# Designing a nanobody against a bacterial copper-binding protein

The binder covers a patch of strands and neighbouring loops on a copper-binding protein from Betaproteobacteria, a surface that mixes hydrophobic, polar and charged side chains. It is a nanobody (VHH) of 125 residues.

Target sequence: MKLIHRITTLATLSTMLFALPAMAADGKHVVGDHHKSKYGGVLQEVKEVQYELVAKSDSIAIFVEDHGKKVDSKGATAKVTLLTGKEKSEVMLLPAGENKLQAIGKFDVKSGTKVVSVVTLAGKSGVTARFVVP

Starting design: QVQLQESGGGLVQAGGSLRLSCTTSGFTSSIGVLSWFRQAPGEEREFVGAIWVDDGSTYYADSVKGRFTISRDNAKNTFYLQMNSLKTEDTAVYYCAAIANVKYMYTTDGEYDYWGQGTQVTVSS

Modelled complex:
Amino acid sequence: MKLIHRITTLATLSTMLFALPAMAADGKHVVGDHHKSKYGGVLQEVKEVQYELVAKSDSIAIFVEDHGKKVDSKGATAKVTLLTGKEKSEVMLLPAGENKLQAIGKFDVKSGTKVVSVVTLAGKSGVTARFVVP
Amino acid sequence: QVQLQESGGGLVQAGGSLRLSCTTSGFTSSIGVLSWFRQAPGEEREFVGAIWVDDGSTYYADSVKGRFTISRDNAKNTFYLQMNSLKTEDTAVYYCAAIANVKYMYTTDGEYDYWGQGTQVTVSS
Repeated sequence: MKLIHRITTLATLSTMLFALPAMAADGKHVVGDHHKSKYGGVLQEVKEVQYELVAKSDSIAIFVEDHGKKVDSKGATAKVTLLTGKEKSEVMLLPAGENKLQAIGKFDVKSGTKVVSVVTLAGKSGVTARFVVP
Repeated sequence: QVQLQESGGGLVQAGGSLRLSCTTSGFTSSIGVLSWFRQAPGEEREFVGAIWVDDGSTYYADSVKGRFTISRDNAKNTFYLQMNSLKTEDTAVYYCAAIANVKYMYTTDGEYDYWGQGTQVTVSS
């Protein structure tokens, strides 16, 4: 059966690759809702653009993709507000090559930190994306 | 104003070591971050590493982590880039650059207010 052959081939190529979709297919309805993170961070999609936050104690970064393609960060900025407990801080992210916006420093980042970003791509209006650090 | 001057460049064999110096003068108390960049022929300027003046903490590009070390001699207003285990890919003009009074560092060269003239490092195989 051609359908069984295709399914068997996909499972053979990437049984580990489909583990997450299979987990998502166990009633999560992830088709069209979320994409998997690619940079080890927290993914949010706004108007079909993917924003992935990678927040560490020494670095805050946002990676931008559109339909799975890297969006050039030249000319873009992101204003990021971090809220850890009662401590609020703001940081501007600037282009750091390819689709990455970044600032390097000392950040109070831990599980539960709330992050509000306004990402302004070159020639475009700012887009708000909100994250919670896992 | 802040003036920066690199020195210590030269020819070195692969696997060797070299120490660059960045001597600062002028209103050096305004320097918040001192960074090293490099530029190979025909390429854009590439971030190498940085040091925060206030506490001496450092940050390095992945390509040089574990091989390069930035330090400061406060008494002489001099910053160093110690380069170990050099590779031919490290061949470039090395620049020191500074940002005045900032809390955060960036890996793009457009954010740096002060630049040295550069020093050539050539790594032969």

Residues are numbered sequentially along each chain, not by an antibody scheme. The starting binder meets the target through its CDR2 and CDR3 loops. Every structure here, and every gain, loss or lack of change, is computed rather than measured.

## Design 1: Tyr104Ala

What happens when the starting design takes Tyr104Ala in CDR3?

Result: The swap is predicted to be very harmful and is dropped. Tyr104 rests against target Val91 and Phe107, whereas the alanine design has no reliable placement. A methyl group is probably too small to cover this hydrophobic patch.

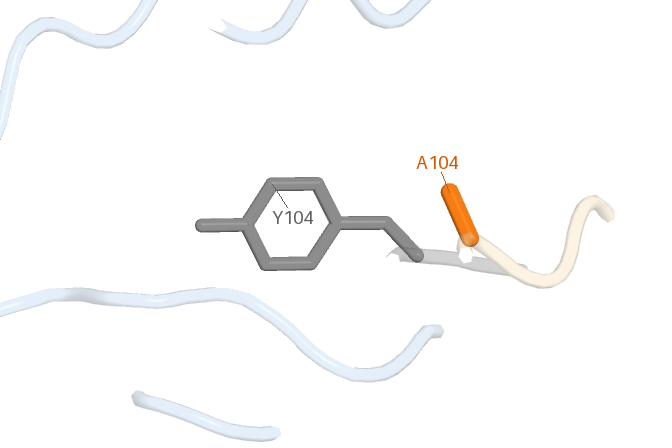
Tyr104Ala is overlaid with the old side chain gray and the new one orange; target residues, otherwise blue, are too distant to appear. Only one of the repeated predictions is pictured each time, with dashes for its possible hydrogen bonds; only those that persist from model to model count as bonds in the text.

## Design 2: Trp52Tyr

How does the starting design respond to Trp52Tyr in CDR2?

Result: This is also predicted to be very harmful, so tryptophan stays. Trp52 lies against target Ile104, and with tyrosine the binding position becomes uncertain. The smaller ring may not replace tryptophan's broad surface.

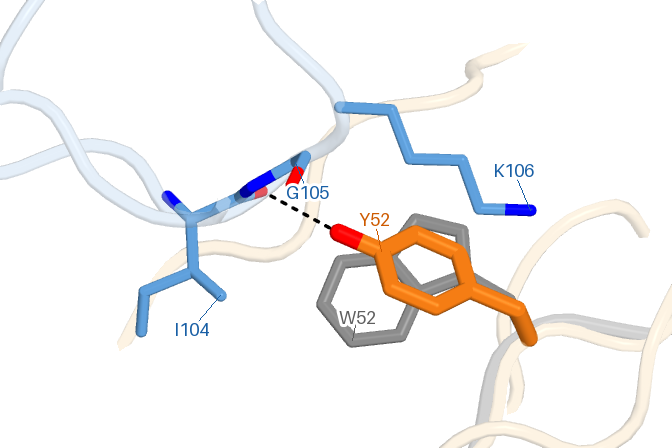
Trp52Tyr is overlaid beside target Ile104, Gly105 and Lys106.

## Design 3: Asp55Glu, Tyr104Leu, Tyr106Ile

What do Asp55Glu, Tyr104Leu and Tyr106Ile do together?

Result: They are predicted to be strongly harmful, and the start remains the best design so far. Beforehand, Asp55 in CDR2 forms a salt bridge with target Lys106, and Tyr104 covers target Val91 and Phe107. Tyr106 in CDR3 hydrogen-bonds to the backbone of target Met92 and touches target Leu94, Gln102 and Ala103. No dependable complex emerges afterwards, and the blame cannot be divided among the swaps.

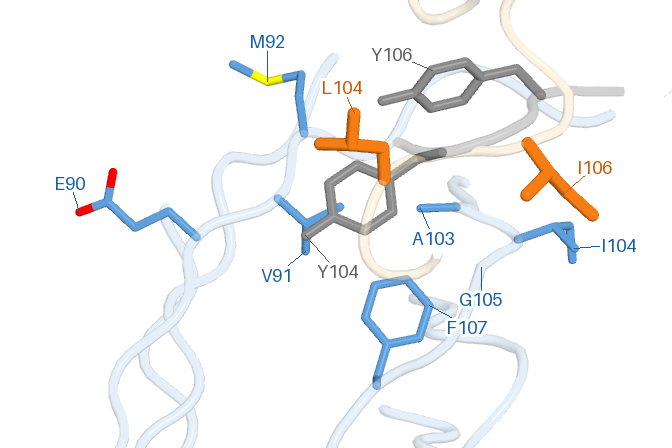
Tyr104Leu and Tyr106Ile appear with target residues including Val91, Met92 and Phe107.

## Design 4: Tyr104Val, Met105Phe, Thr107Val

How do Tyr104Val, Met105Phe and Thr107Val, all in CDR3, compare with the start?

Result: The combination is predicted to be helpful and becomes the best design so far. Val104 retains the contacts with target Val91 and Phe107. Phe105, like methionine, leans on target Ile104 and shares a backbone-to-backbone hydrogen bond with it. Thr107 only grazes target Ala96, Gln102 and Ile104, while Val107 settles against Ala96. Binder Trp52 also gains contact with target Lys106. A better hydrophobic fit is plausible, but no single swap can claim the credit.

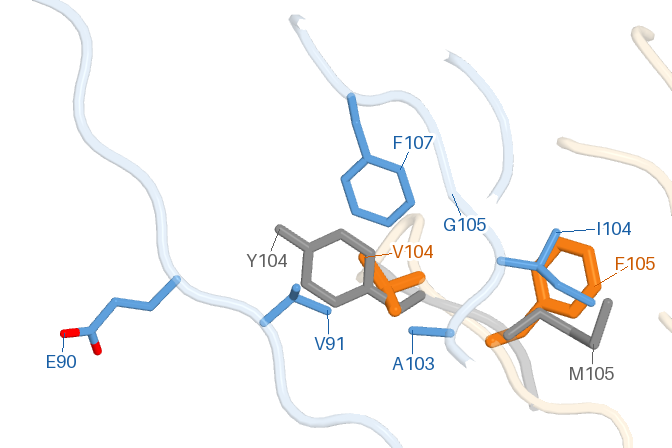
Tyr104Val and Met105Phe are shown with target residues including Val91, Ile104 and Phe107.

## Design 5: Asp55Tyr

What follows when Asp55Tyr is added to Design 4?

Result: It is predicted to be very harmful and is discarded. Asp55 pairs with the positive charge of target Lys106, and the tyrosine design cannot be placed with confidence. Lost charge, added bulk or both may be responsible.

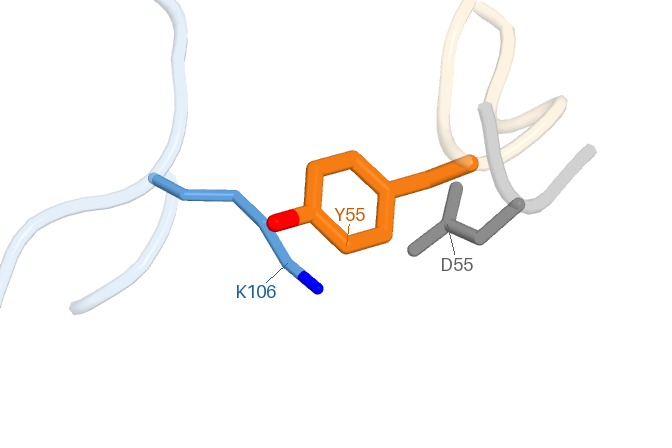
Asp55Tyr is shown with target Lys106.

## Design 6: Trp52Gln

How does Design 4 fare with Trp52Gln?

Result: Glutamine is predicted to be highly harmful, so Design 4 stands. Trp52 spans target Ile104, Gly105 and Lys106, while its replacement leaves no trustworthy arrangement. Together with the tyrosine result, this suggests a need for the large indole ring.

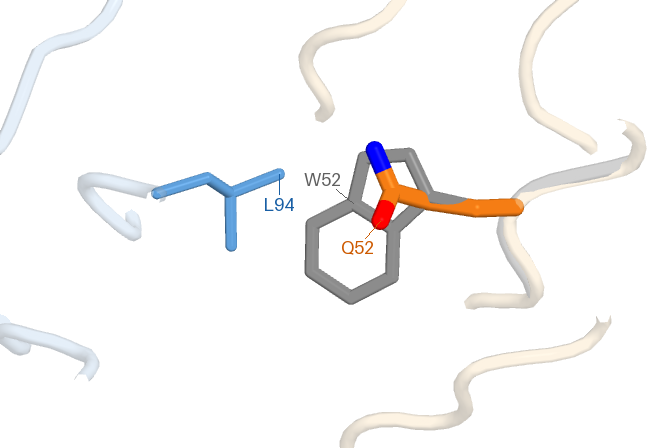
Trp52Gln is overlaid near target Leu94.

## Design 7: Val104Met, Tyr106Leu, Val107Arg

What is the joint effect of Val104Met, Tyr106Leu and Val107Arg?

Result: Against Design 4, the set is predicted to be very harmful and is rejected. Val104 originally meets target Val91 and Phe107, Tyr106 bonds to target Met92, and Val107 touches target Ala96. The new contacts are too uncertain to read. Leucine lacks a hydroxyl and arginine brings charge to a nonpolar contact, but neither effect is isolated.

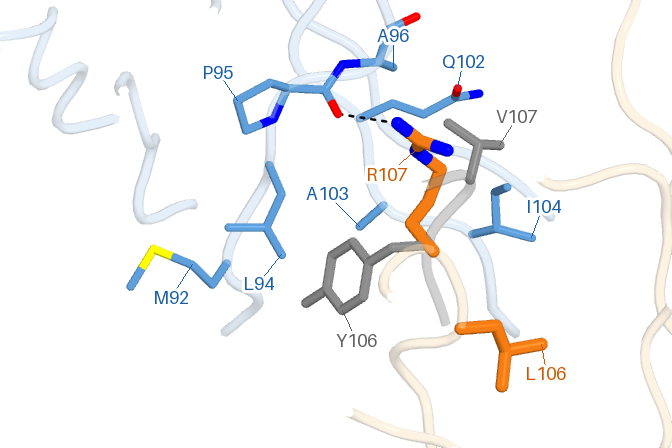
Tyr106Leu and Val107Arg appear with target residues including Met92, Leu94 and Ala96.

## Design 8: Tyr106Asn

What does Tyr106Asn alone do to Design 4?

Result: The swap is predicted to be strongly harmful, and tyrosine is retained. Asn106 still touches target Leu94, but loses the hydrogen bond to target Met92 and the packing against target Gln102 and Ala103. Although polar, asparagine seems too short to do tyrosine's job.

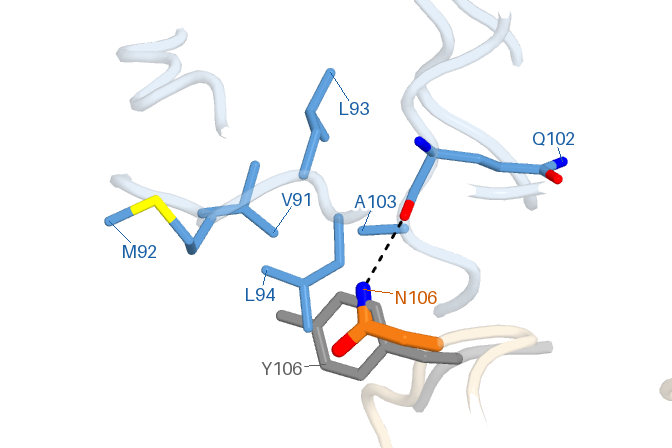
Tyr106Asn is shown with target residues including Met92, Leu94, Gln102 and Ala103.

## Design 9: Asp54Tyr, Tyr106Trp, Glu111Lys

How do Asp54Tyr, Tyr106Trp and Glu111Lys affect Design 4?

Result: Together they are predicted to be very harmful, and none is kept. Position 54 in CDR2 only brushes target Lys106 either way. Trp106 preserves the bond to target Met92 and contact with target Leu94 and Ala103, but loses Gln102. In CDR3, Lys111 presses on target Leu94, which Glu111 merely skims, and binder Thr108 gains contact with target Pro95. These modest shifts do not explain so large a setback.

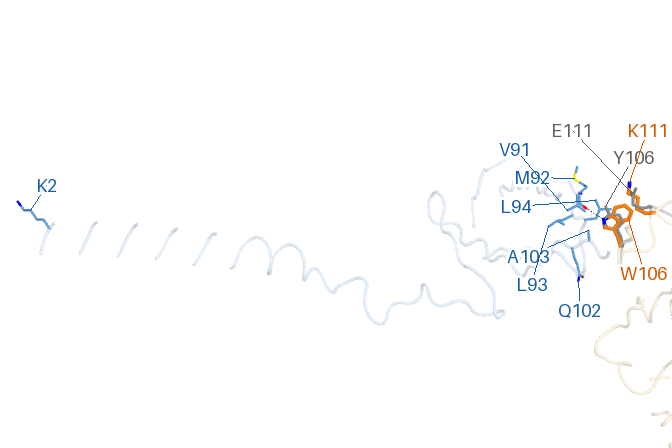
Tyr106Trp and Glu111Lys appear with target residues including Met92, Leu94 and Gln102.

## Design 10: Val107His

What comes of Val107His in Design 4?

Result: Histidine is predicted to be highly harmful, so valine stays. Val107 sits against target Ala96, whereas the new design finds no convincing position. A larger, more polar ring may fit poorly at this small nonpolar spot.

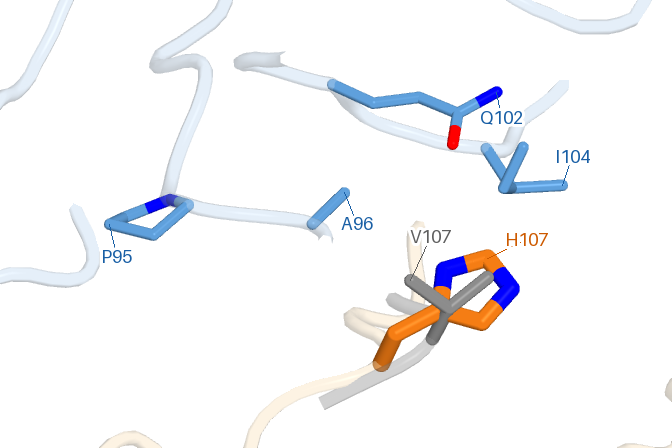
Val107His is shown with target Pro95, Ala96, Gln102 and Ile104.

## Design 11: Ser57Tyr, Phe105Met, Tyr106Ile

Where do Ser57Tyr, Phe105Met and Tyr106Ile take the best design so far?

Result: The trio is predicted to be very harmful, leaving Design 4 in place. Before the swaps, Ser57 in CDR2 hydrogen-bonds to target Lys106, Phe105 pairs with target Ile104, and Tyr106 bonds to target Met92. Afterwards the complex is unreliable. Design 8 makes the loss of Tyr106 a reasonable suspect, though the other swaps may contribute.

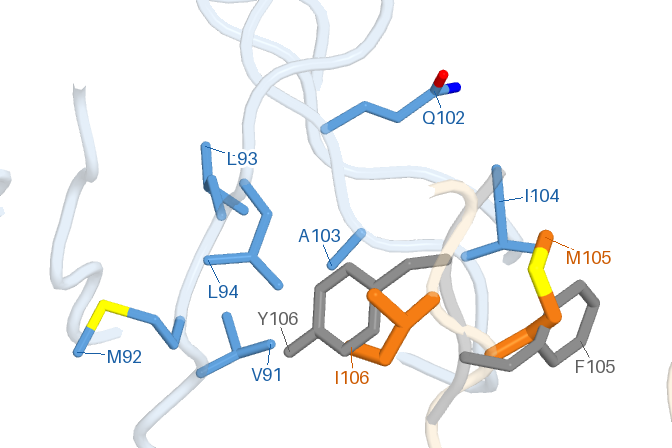
Tyr106Ile and Phe105Met appear with target residues including Met92, Leu94 and Ile104.

## Design 12: Val104Gly

How does Val104Gly change Design 4?

Result: It is predicted to be severely harmful and is set aside. Val104 covers target Val91 and Phe107, while glycine leaves the binder's placement unresolved. As with alanine, there is probably too little side chain, and glycine may also loosen the loop.

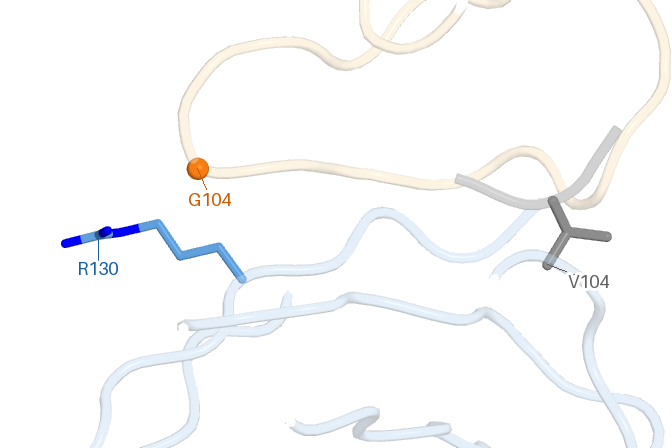
Val104Gly is overlaid near target Arg130.

## Design 13: Ser57Thr

What effect does Ser57Thr have on Design 4?

Result: Threonine is predicted to be harmless but no real improvement, so serine remains. The hydrogen bond from Ser57 to target Lys106 gives way to a glancing contact. That bond therefore appears dispensable.

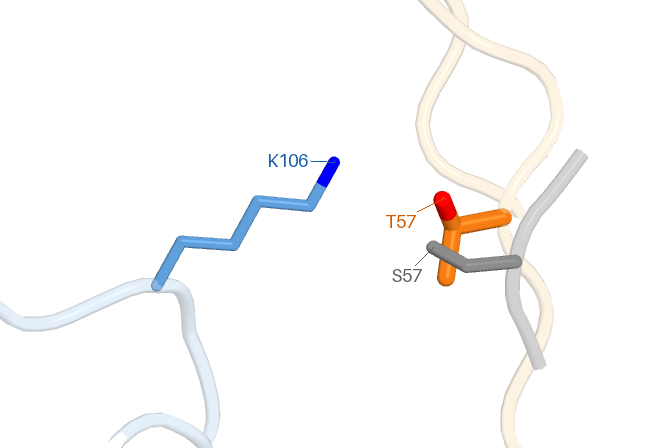
Ser57Thr is shown with target Lys106.

## Design 14: Ala100Lys

What happens when Design 4 takes Ala100Lys in CDR3?

Result: The swap is predicted to be helpful, making this the best design so far. Neither alanine nor lysine touches the target consistently, so the contacts do not explain the gain.

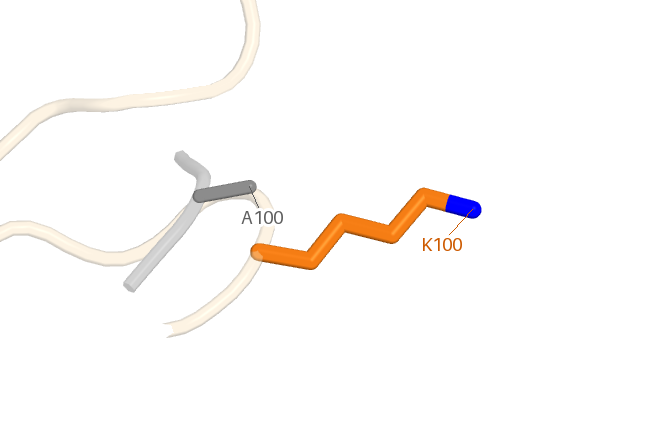
Ala100Lys is overlaid, with no target residue near enough to draw.

## Design 15: Tyr112Trp

How does Design 14 respond to Tyr112Trp in CDR3?

Result: Tryptophan is predicted to be helpful and is carried forward. Neither ring makes lasting contact with the target. An effect on loop shape is conceivable, but the contacts offer no explanation.

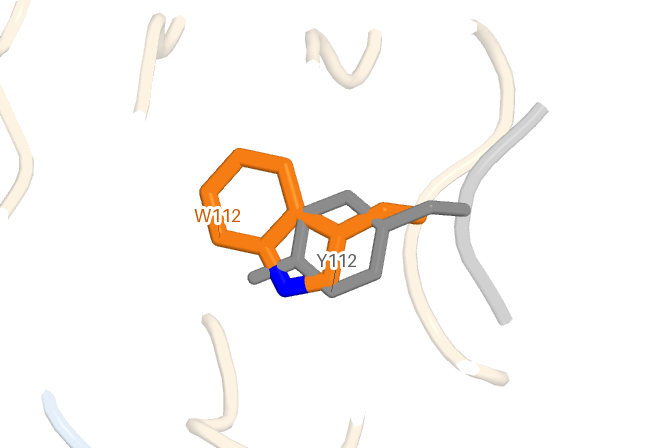
Tyr112Trp is overlaid, with no target residue within drawing range.

## The final design

Design 15 is the best overall and is predicted to be far better than the start, with a confidently modelled interface. It carries Ala100Lys, Tyr104Val, Met105Phe, Thr107Val and Tyr112Trp.

Final sequence: QVQLQESGGGLVQAGGSLRLSCTTSGFTSSIGVLSWFRQAPGEEREFVGAIWVDDGSTYYADSVKGRFTISRDNAKNTFYLQMNSLKTEDTAVYYCAAIKNVKVFYVTDGEWDYWGQGTQVTVSS

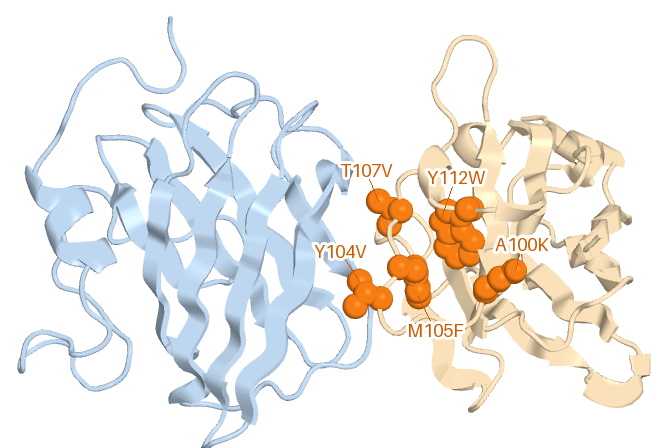
The whole final complex shows the target in pale blue and the binder in pale orange, with changed side chains as orange spheres.

## What this target wants

In CDR3, the predictions favor hydrophobic packing combined with hydrogen bonds to the target's backbone. Binder Val104 covers target Val91 and Phe107, Phe105 pairs with target Ile104, and compact Val107 meets target Ala96. Binder Tyr106 bonds to target Met92 while lying across target Met92 to Leu94, Gln102 and Ala103.

In CDR2, they favor broad, aromatic Trp52 against target Gly105 and Lys106, and acidic Asp55 beside that lysine. Binder position 57 accepts serine or threonine.

Other modelled contacts are not tested individually: binder Tyr59 hydrogen-bonds to target Gln102, Glu111 touches target Leu94, and framework Glu44 forms a salt bridge with target Lys74. Binder Lys100 and Trp112 are favored despite lacking steady contacts.

The predictions argue against alanine or glycine at binder position 104, tyrosine or glutamine at 52, tyrosine at 55 and histidine at 107. Every design that replaces Tyr106 fares far worse, although only asparagine is tried alone.